# Shaping a minibinder against a TfoX C-terminal domain-containing protein

We began with a 69-residue minibinder whose first and third helices rested against a helical stretch of its target, a TfoX C-terminal domain-containing protein from Pseudomonadota. All structures and binding effects here were computed, so experiments might show something different.

The target: MAALSSLMGLGQKSQAMLAEIGIVDTERFLASDPFELYRAMAEAGVPVSLNLLYAMIGAQEQCHWQQVKRERRLDILMRLEDMGIAVK

The starting binder: MFRALLRIINRTLDDPEFFSGSIPSEIVDAFIDQIREAIRTGDLSDDERRELFKKLDELWRKWNRAKNQ

Backbone model:
Amino acid sequence: MAALSSLMGLGQKSQAMLAEIGIVDTERFLASDPFELYRAMAEAGVPVSLNLLYAMIGAQEQCHWQQVKRERRLDILMRLEDMGIAVK
Amino acid sequence: MFRALLRIINRTLDDPEFFSGSIPSEIVDAFIDQIREAIRTGDLSDDERRELFKKLDELWRKWNRAKNQ
């Protein structure tokens, strides 16, 4: 079982936030929908941000989170709108 | 698609952090370009497309004023 620290782009703060909702290993994280993880964190009172979501997507897609931010901001915001998730 | 794009543009217009200089200008420029392309290629009526381009122009002008400050 690989720890989350083995994934590209997930810093210690992101790992701590995932741990608050019970996600502490790579296999579980990779099987999860990052948008549902974001929703679960927000519902749990975790101080989520778009940068966290970019980092989770990047870690799953092996893409730097800054590239996700630059290239996919609108697509991500559109998905959050479709899910009814407020963006802070 | 129309309502989501309109909401995103309006929220961006109302977000002072977006215009504060805390976001690299290339990121802001890319976001505006993404919106422009979505409006251009999206499944939108002519009236919806016209309204969204008007709102995007408002965003672009606000961004240019912020860059020149």

Binder residues A4, L5, I8, F31 and I35 covered a hydrophobic patch formed by target L74, L77 and M78. Around it, binder R11 and E26 made salt bridges with target E81 and R70, respectively, and binder Q34 hydrogen-bonded to the target's backbone. Every step changed the binder, working from the running best.

## 1. I8H

We started in the first helix, where I8 lay against target L74, L77, M78 and E81. Where I8H was made, predicted affinity fell sharply. The binder could not be placed reliably, perhaps because polar histidine suited this oily patch poorly. We kept isoleucine.

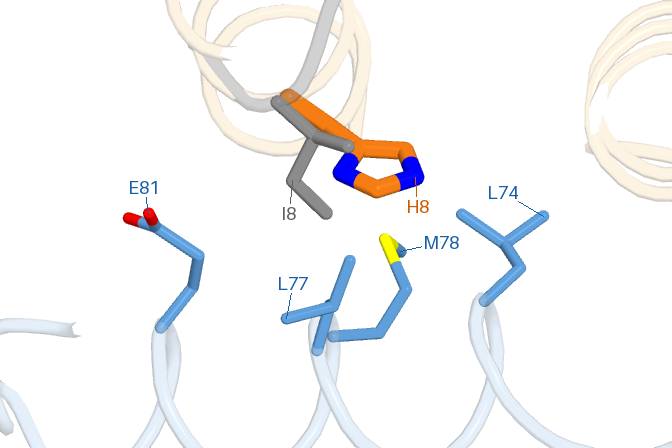
I8H is overlaid on the earlier pose, with the old side chain gray, the new one orange, and target L74, L77, M78 and E81 blue. Dashes in these pictures mark polar contacts in a single prediction; the discussion ignores those that don't recur across predictions.

## 2. F31L

Over in the third helix, F31 touched target R73, L74 and L77. Once F31L was in the sequence, predicted affinity was far lower, and no dependable pose emerged. Leucine is also hydrophobic, so the ring's size or flat shape probably mattered. F31 stayed.

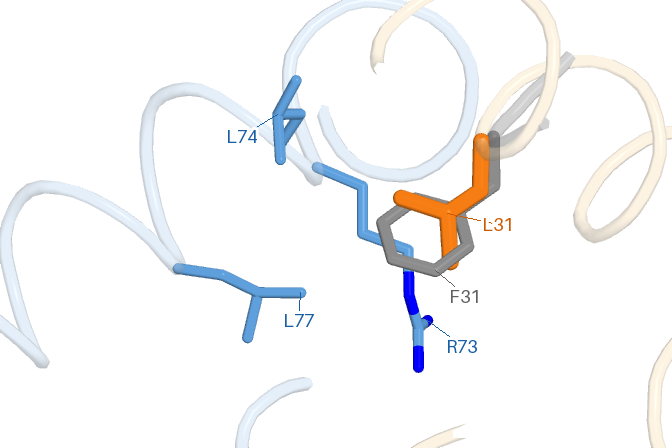
F31L is shown beside target R73, L74 and L77.

## 3. F31G

F31G removed that same side chain altogether. Predicted affinity was severely compromised, and the binder's position became uncertain. Glycine offers nothing to pack with and tends to loosen helices, and either could have hurt. The starting design remained the running best.

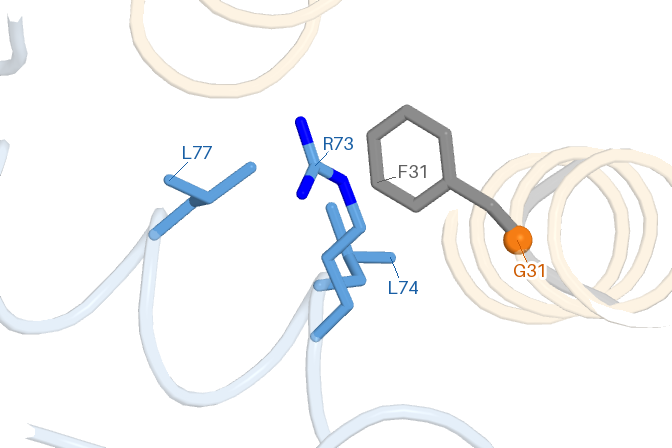
F31G is overlaid on the earlier pose, beside target R73, L74 and L77.

## 4. S25P, E26D and D33E

Of these third-helix positions, only E26 had a steady target partner, R70. With S25P, E26D and D33E, the binder was predicted to bind better, and this became the running best. D26 kept the salt bridge, while P25 and E33 made no lasting target contact. The contacts did not explain the gain, and we could not credit any single change.

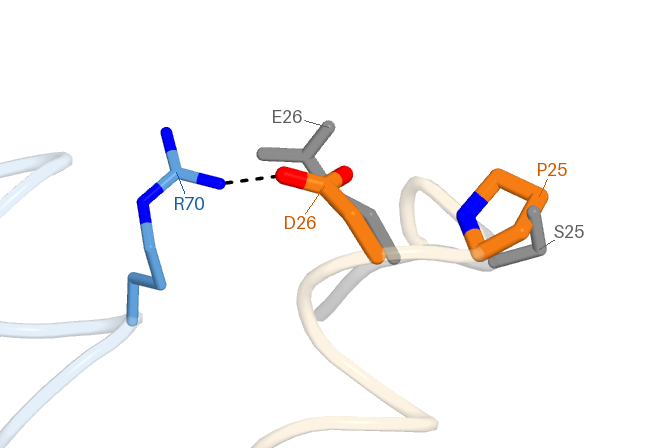
E26D and S25P are shown with target R70.

## 5. I23E

I23 sat in a binder loop, without a regular partner on the target. Where I23E was made, predicted affinity climbed. The glutamate formed salt bridges with target K69 and R73, which probably outweighed the loss of binder Q34's hydrogen bond to the target E71 backbone. We carried E23 forward.

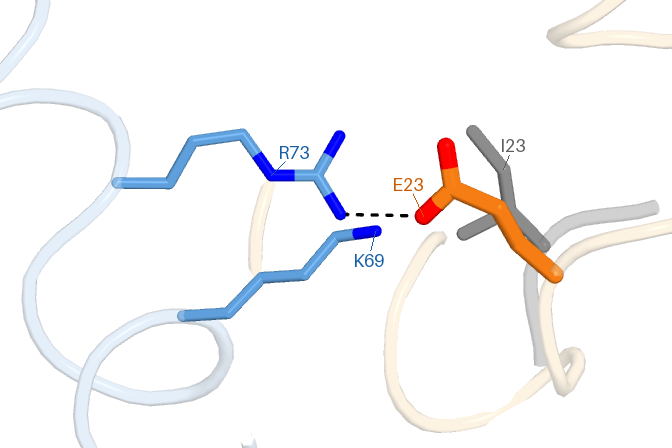
I23E is shown with target K69 and R73.

## 6. A30L

A30, in the third helix, only grazed target R70. Once A30L was in place, predicted affinity was about unchanged. Leucine leaned on R70, and binder Q34 regained its bond to the target E71 backbone. Extra contact, then, brought no clear benefit, and we stayed with alanine.

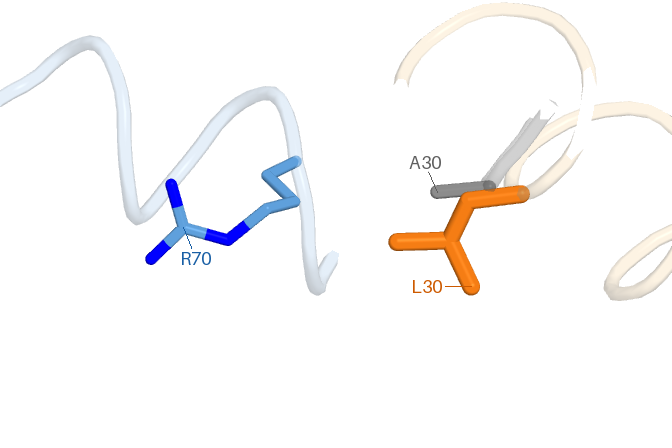
A30L is shown beside target R70.

## 7. D26Q, I27E and F31E

Binder D26 and I27 both met target R70, while F31 rested on target R73, L74 and L77. With D26Q, I27E and F31E together, predicted affinity was badly compromised, and no trustworthy pose remained. A charge replacing the ring was a plausible culprit, though the changes could not be separated. None was kept.

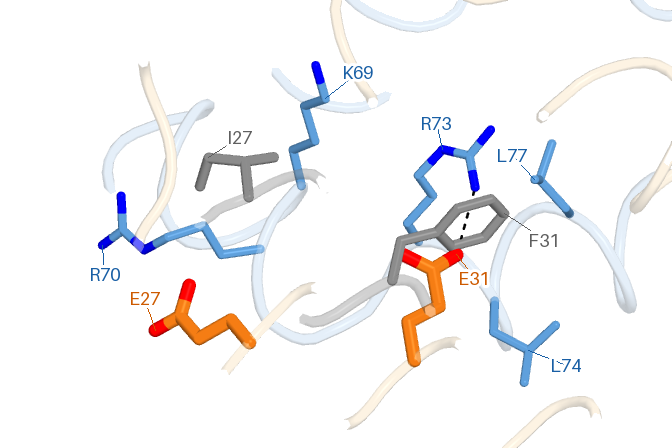
F31E and I27E are shown with target K69, R70, R73, L74 and L77.

## 8. F31Q

Next, an amide replaced the ring lying across target R73, L74 and L77. With F31Q, the binder was expected to bind far worse. Glutamine touched R73 and hydrogen-bonded to the target K69 backbone, but left both leucines.

Binder T12 and F18 picked up target R73, while binder L5 lost target L74, and the binder's E23 and D26 lost their bridges to R73 and R70, respectively. The new contacts apparently could not make up for the old, so F31 stayed.

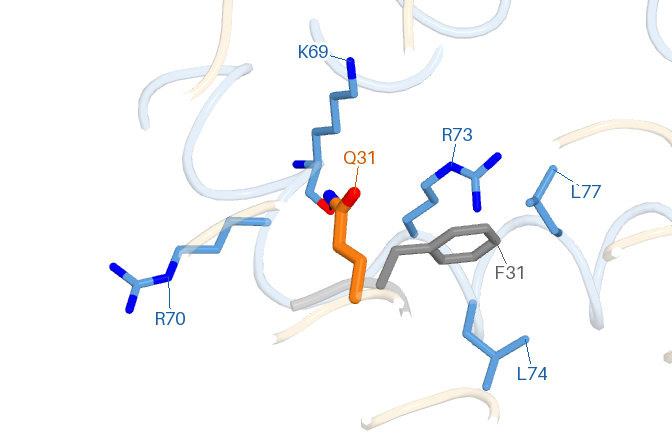
F31Q is shown with target K69, R70, R73, L74 and L77.

## 9. D26E

Binder D26 paired with target R70, and D26E restored the original, longer acid. Where this change was made, predicted affinity was roughly preserved. Yet E26 now held no steady target contact, suggesting that this salt bridge was dispensable here. The running best retained D26.

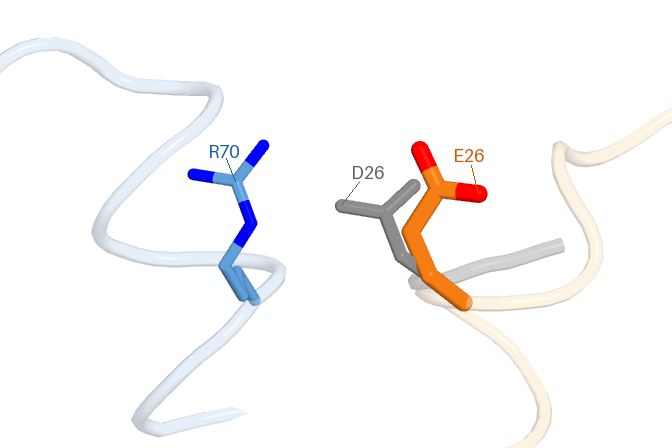
D26E is shown with target R70.

## 10. A4F, E23D and F31M

Binder A4 touched target M78 and E81, E23 bridged to target K69 and R73, and F31 covered target R73, L74 and L77. Once A4F, E23D and F31M were in the sequence, predicted affinity was far lower.

F4 added target L74 and L77, but M31 abandoned them, lying against K69 and R73, and D23 bridged only to K69. Binder T12 gained a hydrogen bond to target R73, while binder L5 and I8 lost target M78, and I8 also lost E81. The packing seemed to have shifted unfavorably, though no single change could be blamed. We kept none.

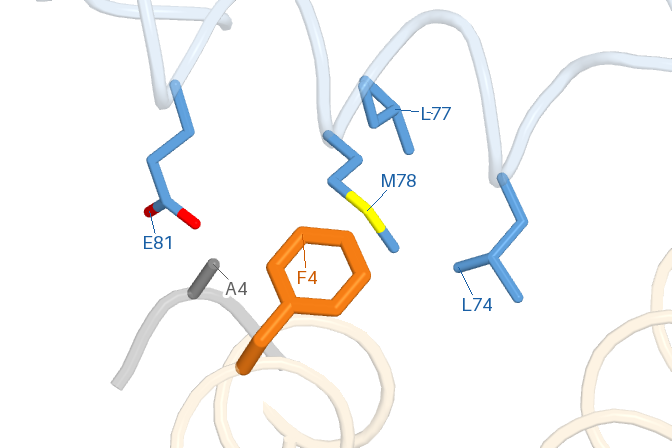
A4F is shown with target L74, L77, M78 and E81.

## 11. E23D

What about E23D alone, shortening the loop acid that paired with target K69 and R73? Predicted affinity was essentially unaltered. Aspartate held on to both partners, so charge seemed to matter more than length, and this change alone did not account for the previous drop. E23 remained.

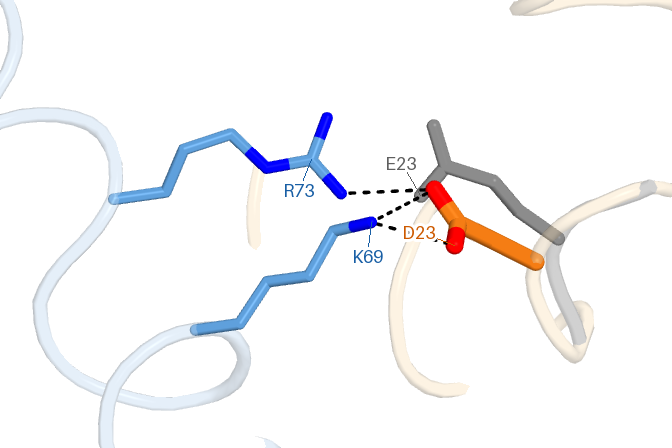
E23D is shown with target K69 and R73.

## 12. I8L

Back in the first helix, I8 spanned target L74, L77, M78 and E81. With I8L, the binder was predicted to bind worse. Leucine reached only L77. It has the same atoms as isoleucine, branched differently, so the loss pointed to shape. We kept I8.

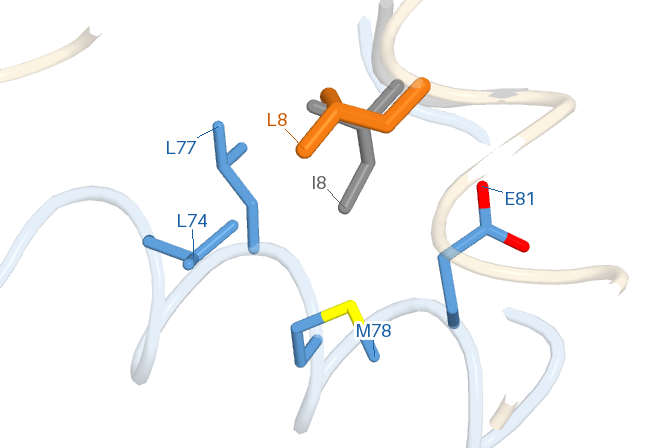
I8L is shown with target L74, L77, M78 and E81.

## 13. E23Y

Here tyrosine replaced the binder glutamate that bridged to target K69 and R73. Where E23Y was made, modelled affinity dropped steeply. The ring rested on K69, and binder Q34 recovered its bond to the target E71 backbone, but the salt bridges vanished. Losing the charge probably contributed, and E23 stayed.

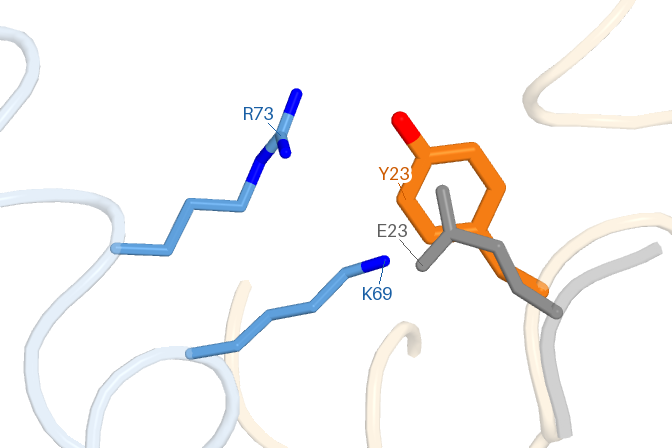
E23Y is shown with target K69 and R73.

## 14. I8K

Binder I8 touched acidic target E81 as well as the hydrophobic patch. Once I8K was in the sequence, predicted affinity was much lower, with no reliable placement. Burying a charge likely cost more than any pairing with E81 could repay. The running best stood.

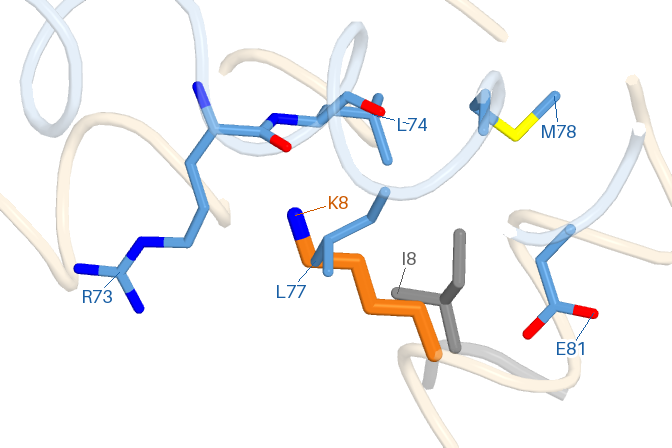
I8K is overlaid on the earlier pose, beside target R73, L74, L77, M78 and E81.

## 15. I8R, I27L and I35W

Binder I8 covered the patch, I27 touched target R70, and I35 touched target L74. For I8R, I27L and I35W together, predicted affinity was heavily compromised, and the complex had no dependable arrangement. Arginine may have repeated lysine's problem, or tryptophan may have crowded L74, but no change was isolated. All were dropped.

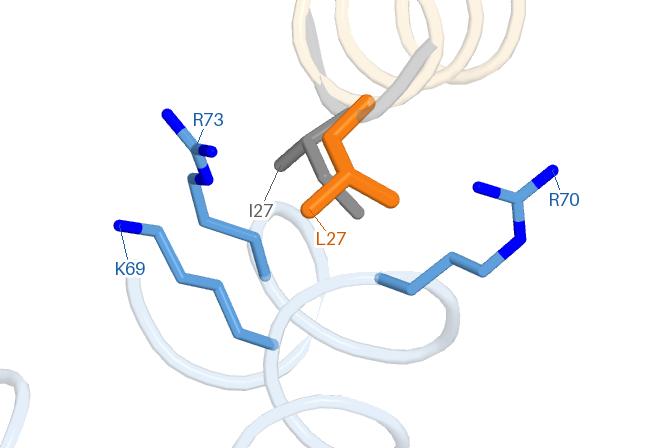
I27L is overlaid on the earlier pose, beside target K69, R70 and R73.

## 16. I8F

Now a larger hydrophobic residue took I8's place against target L74, L77, M78 and E81. With I8F, the binder was expected to bind worse. The ring kept the hydrophobic partners but lost E81. Binder A4 also left target M78 and E81, and binder R11 lost its salt bridge. The bulk may have nudged the first helix away, and we retained isoleucine.

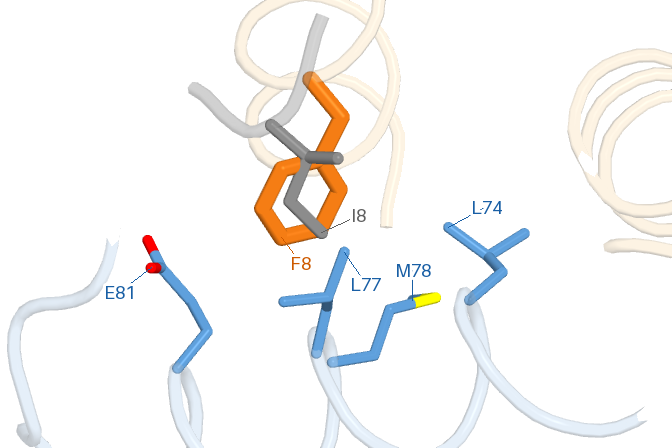
I8F is shown with target L74, L77, M78 and E81.

## 17. L5F

One helical turn away, binder L5 lay against target L74 and M78. Where L5F was made, predicted affinity fell. Phenylalanine kept only M78, suggesting that the rigid ring fitted less well than leucine. L5 stayed.

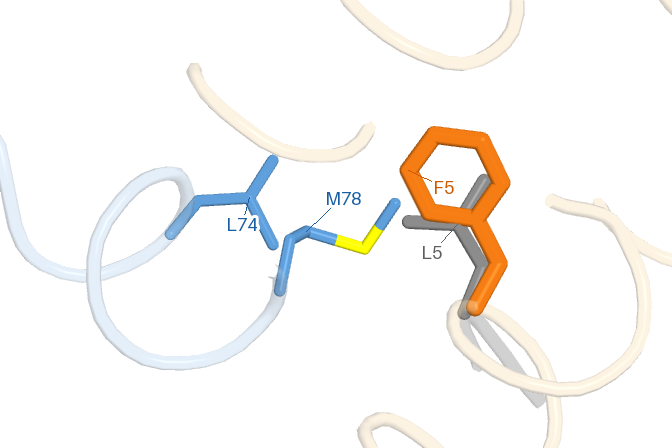
L5F is shown with target L74 and M78.

## 18. I27Q

In the third helix, I27 rested against target R70. Once I27Q was in the sequence, predicted affinity was higher. Glutamine hydrogen-bonded to the backbone of target Q66 and R70 and lay along K69 and R70, while its own backbone bonded to target R73. An amide probably suited this polar stretch by satisfying backbone groups that isoleucine could not. This became the running best.

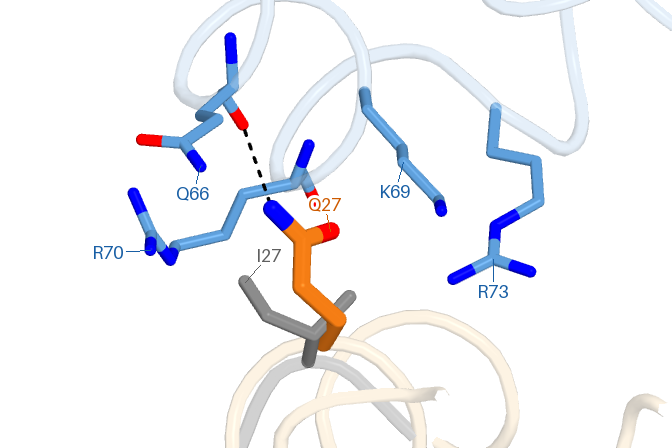
I27Q is shown with target Q66, K69, R70 and R73.

## 19. I8H

I8H came up again in this altered binder, where I8 still touched target L74, L77, M78 and E81. Predicted affinity was severely compromised. This time histidine could be placed, touching L74 and L77 and hydrogen-bonding to E81. But it lost M78, and binder A4 lost both M78 and E81. The hydrogen bond apparently could not repay the lost packing, so I8 stayed.

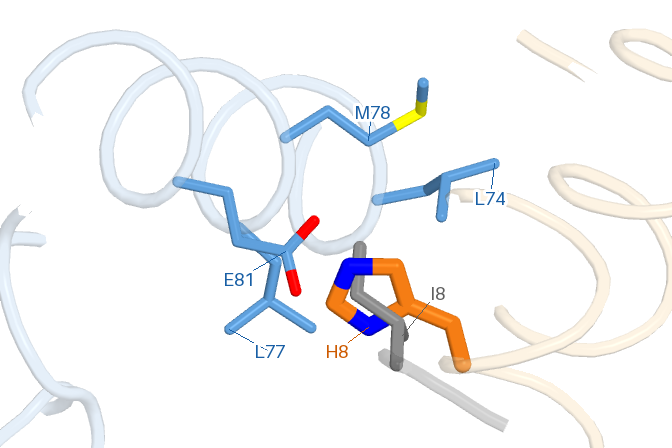
I8H is shown with target L74, L77, M78 and E81.

## What this target wanted

The overall best came from step 18. It carried I23E, S25P, E26D, I27Q and D33E, had a confidently modelled interface, and was predicted to bind far better than the start.

The final binder: MFRALLRIINRTLDDPEFFSGSEPPDQVDAFIEQIREAIRTGDLSDDERRELFKKLDELWRKWNRAKNQ

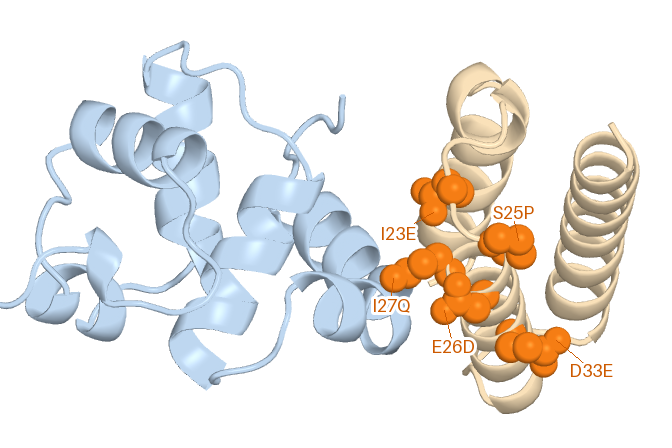
The final complex is shown with the target pale blue, the binder pale orange, and side chains that differ from the start as orange spheres.

So what should you take away? The predictions favored a closely fitted hydrophobic center, with binder I8 and F31, supported by L5, covering target L74, L77 and M78. Binder Q34 and I35 also met L74, and binder R7 and R11 paired with target E81, but none of these was tested individually.

Beside that center, they favored polar partners: an acid of either length at binder position 23 for target K69 and R73, and glutamine at binder position 27 for the nearby target backbone. Binder positions 26 and 30 tolerated the single changes tried.

They argued against losing the acid at binder position 23, giving up the ring at 31, or putting a ring at 5. Position 8 accepted none of the charged, polar or bulkier replacements tried, and even leucine was predicted to be a poorer fit than isoleucine.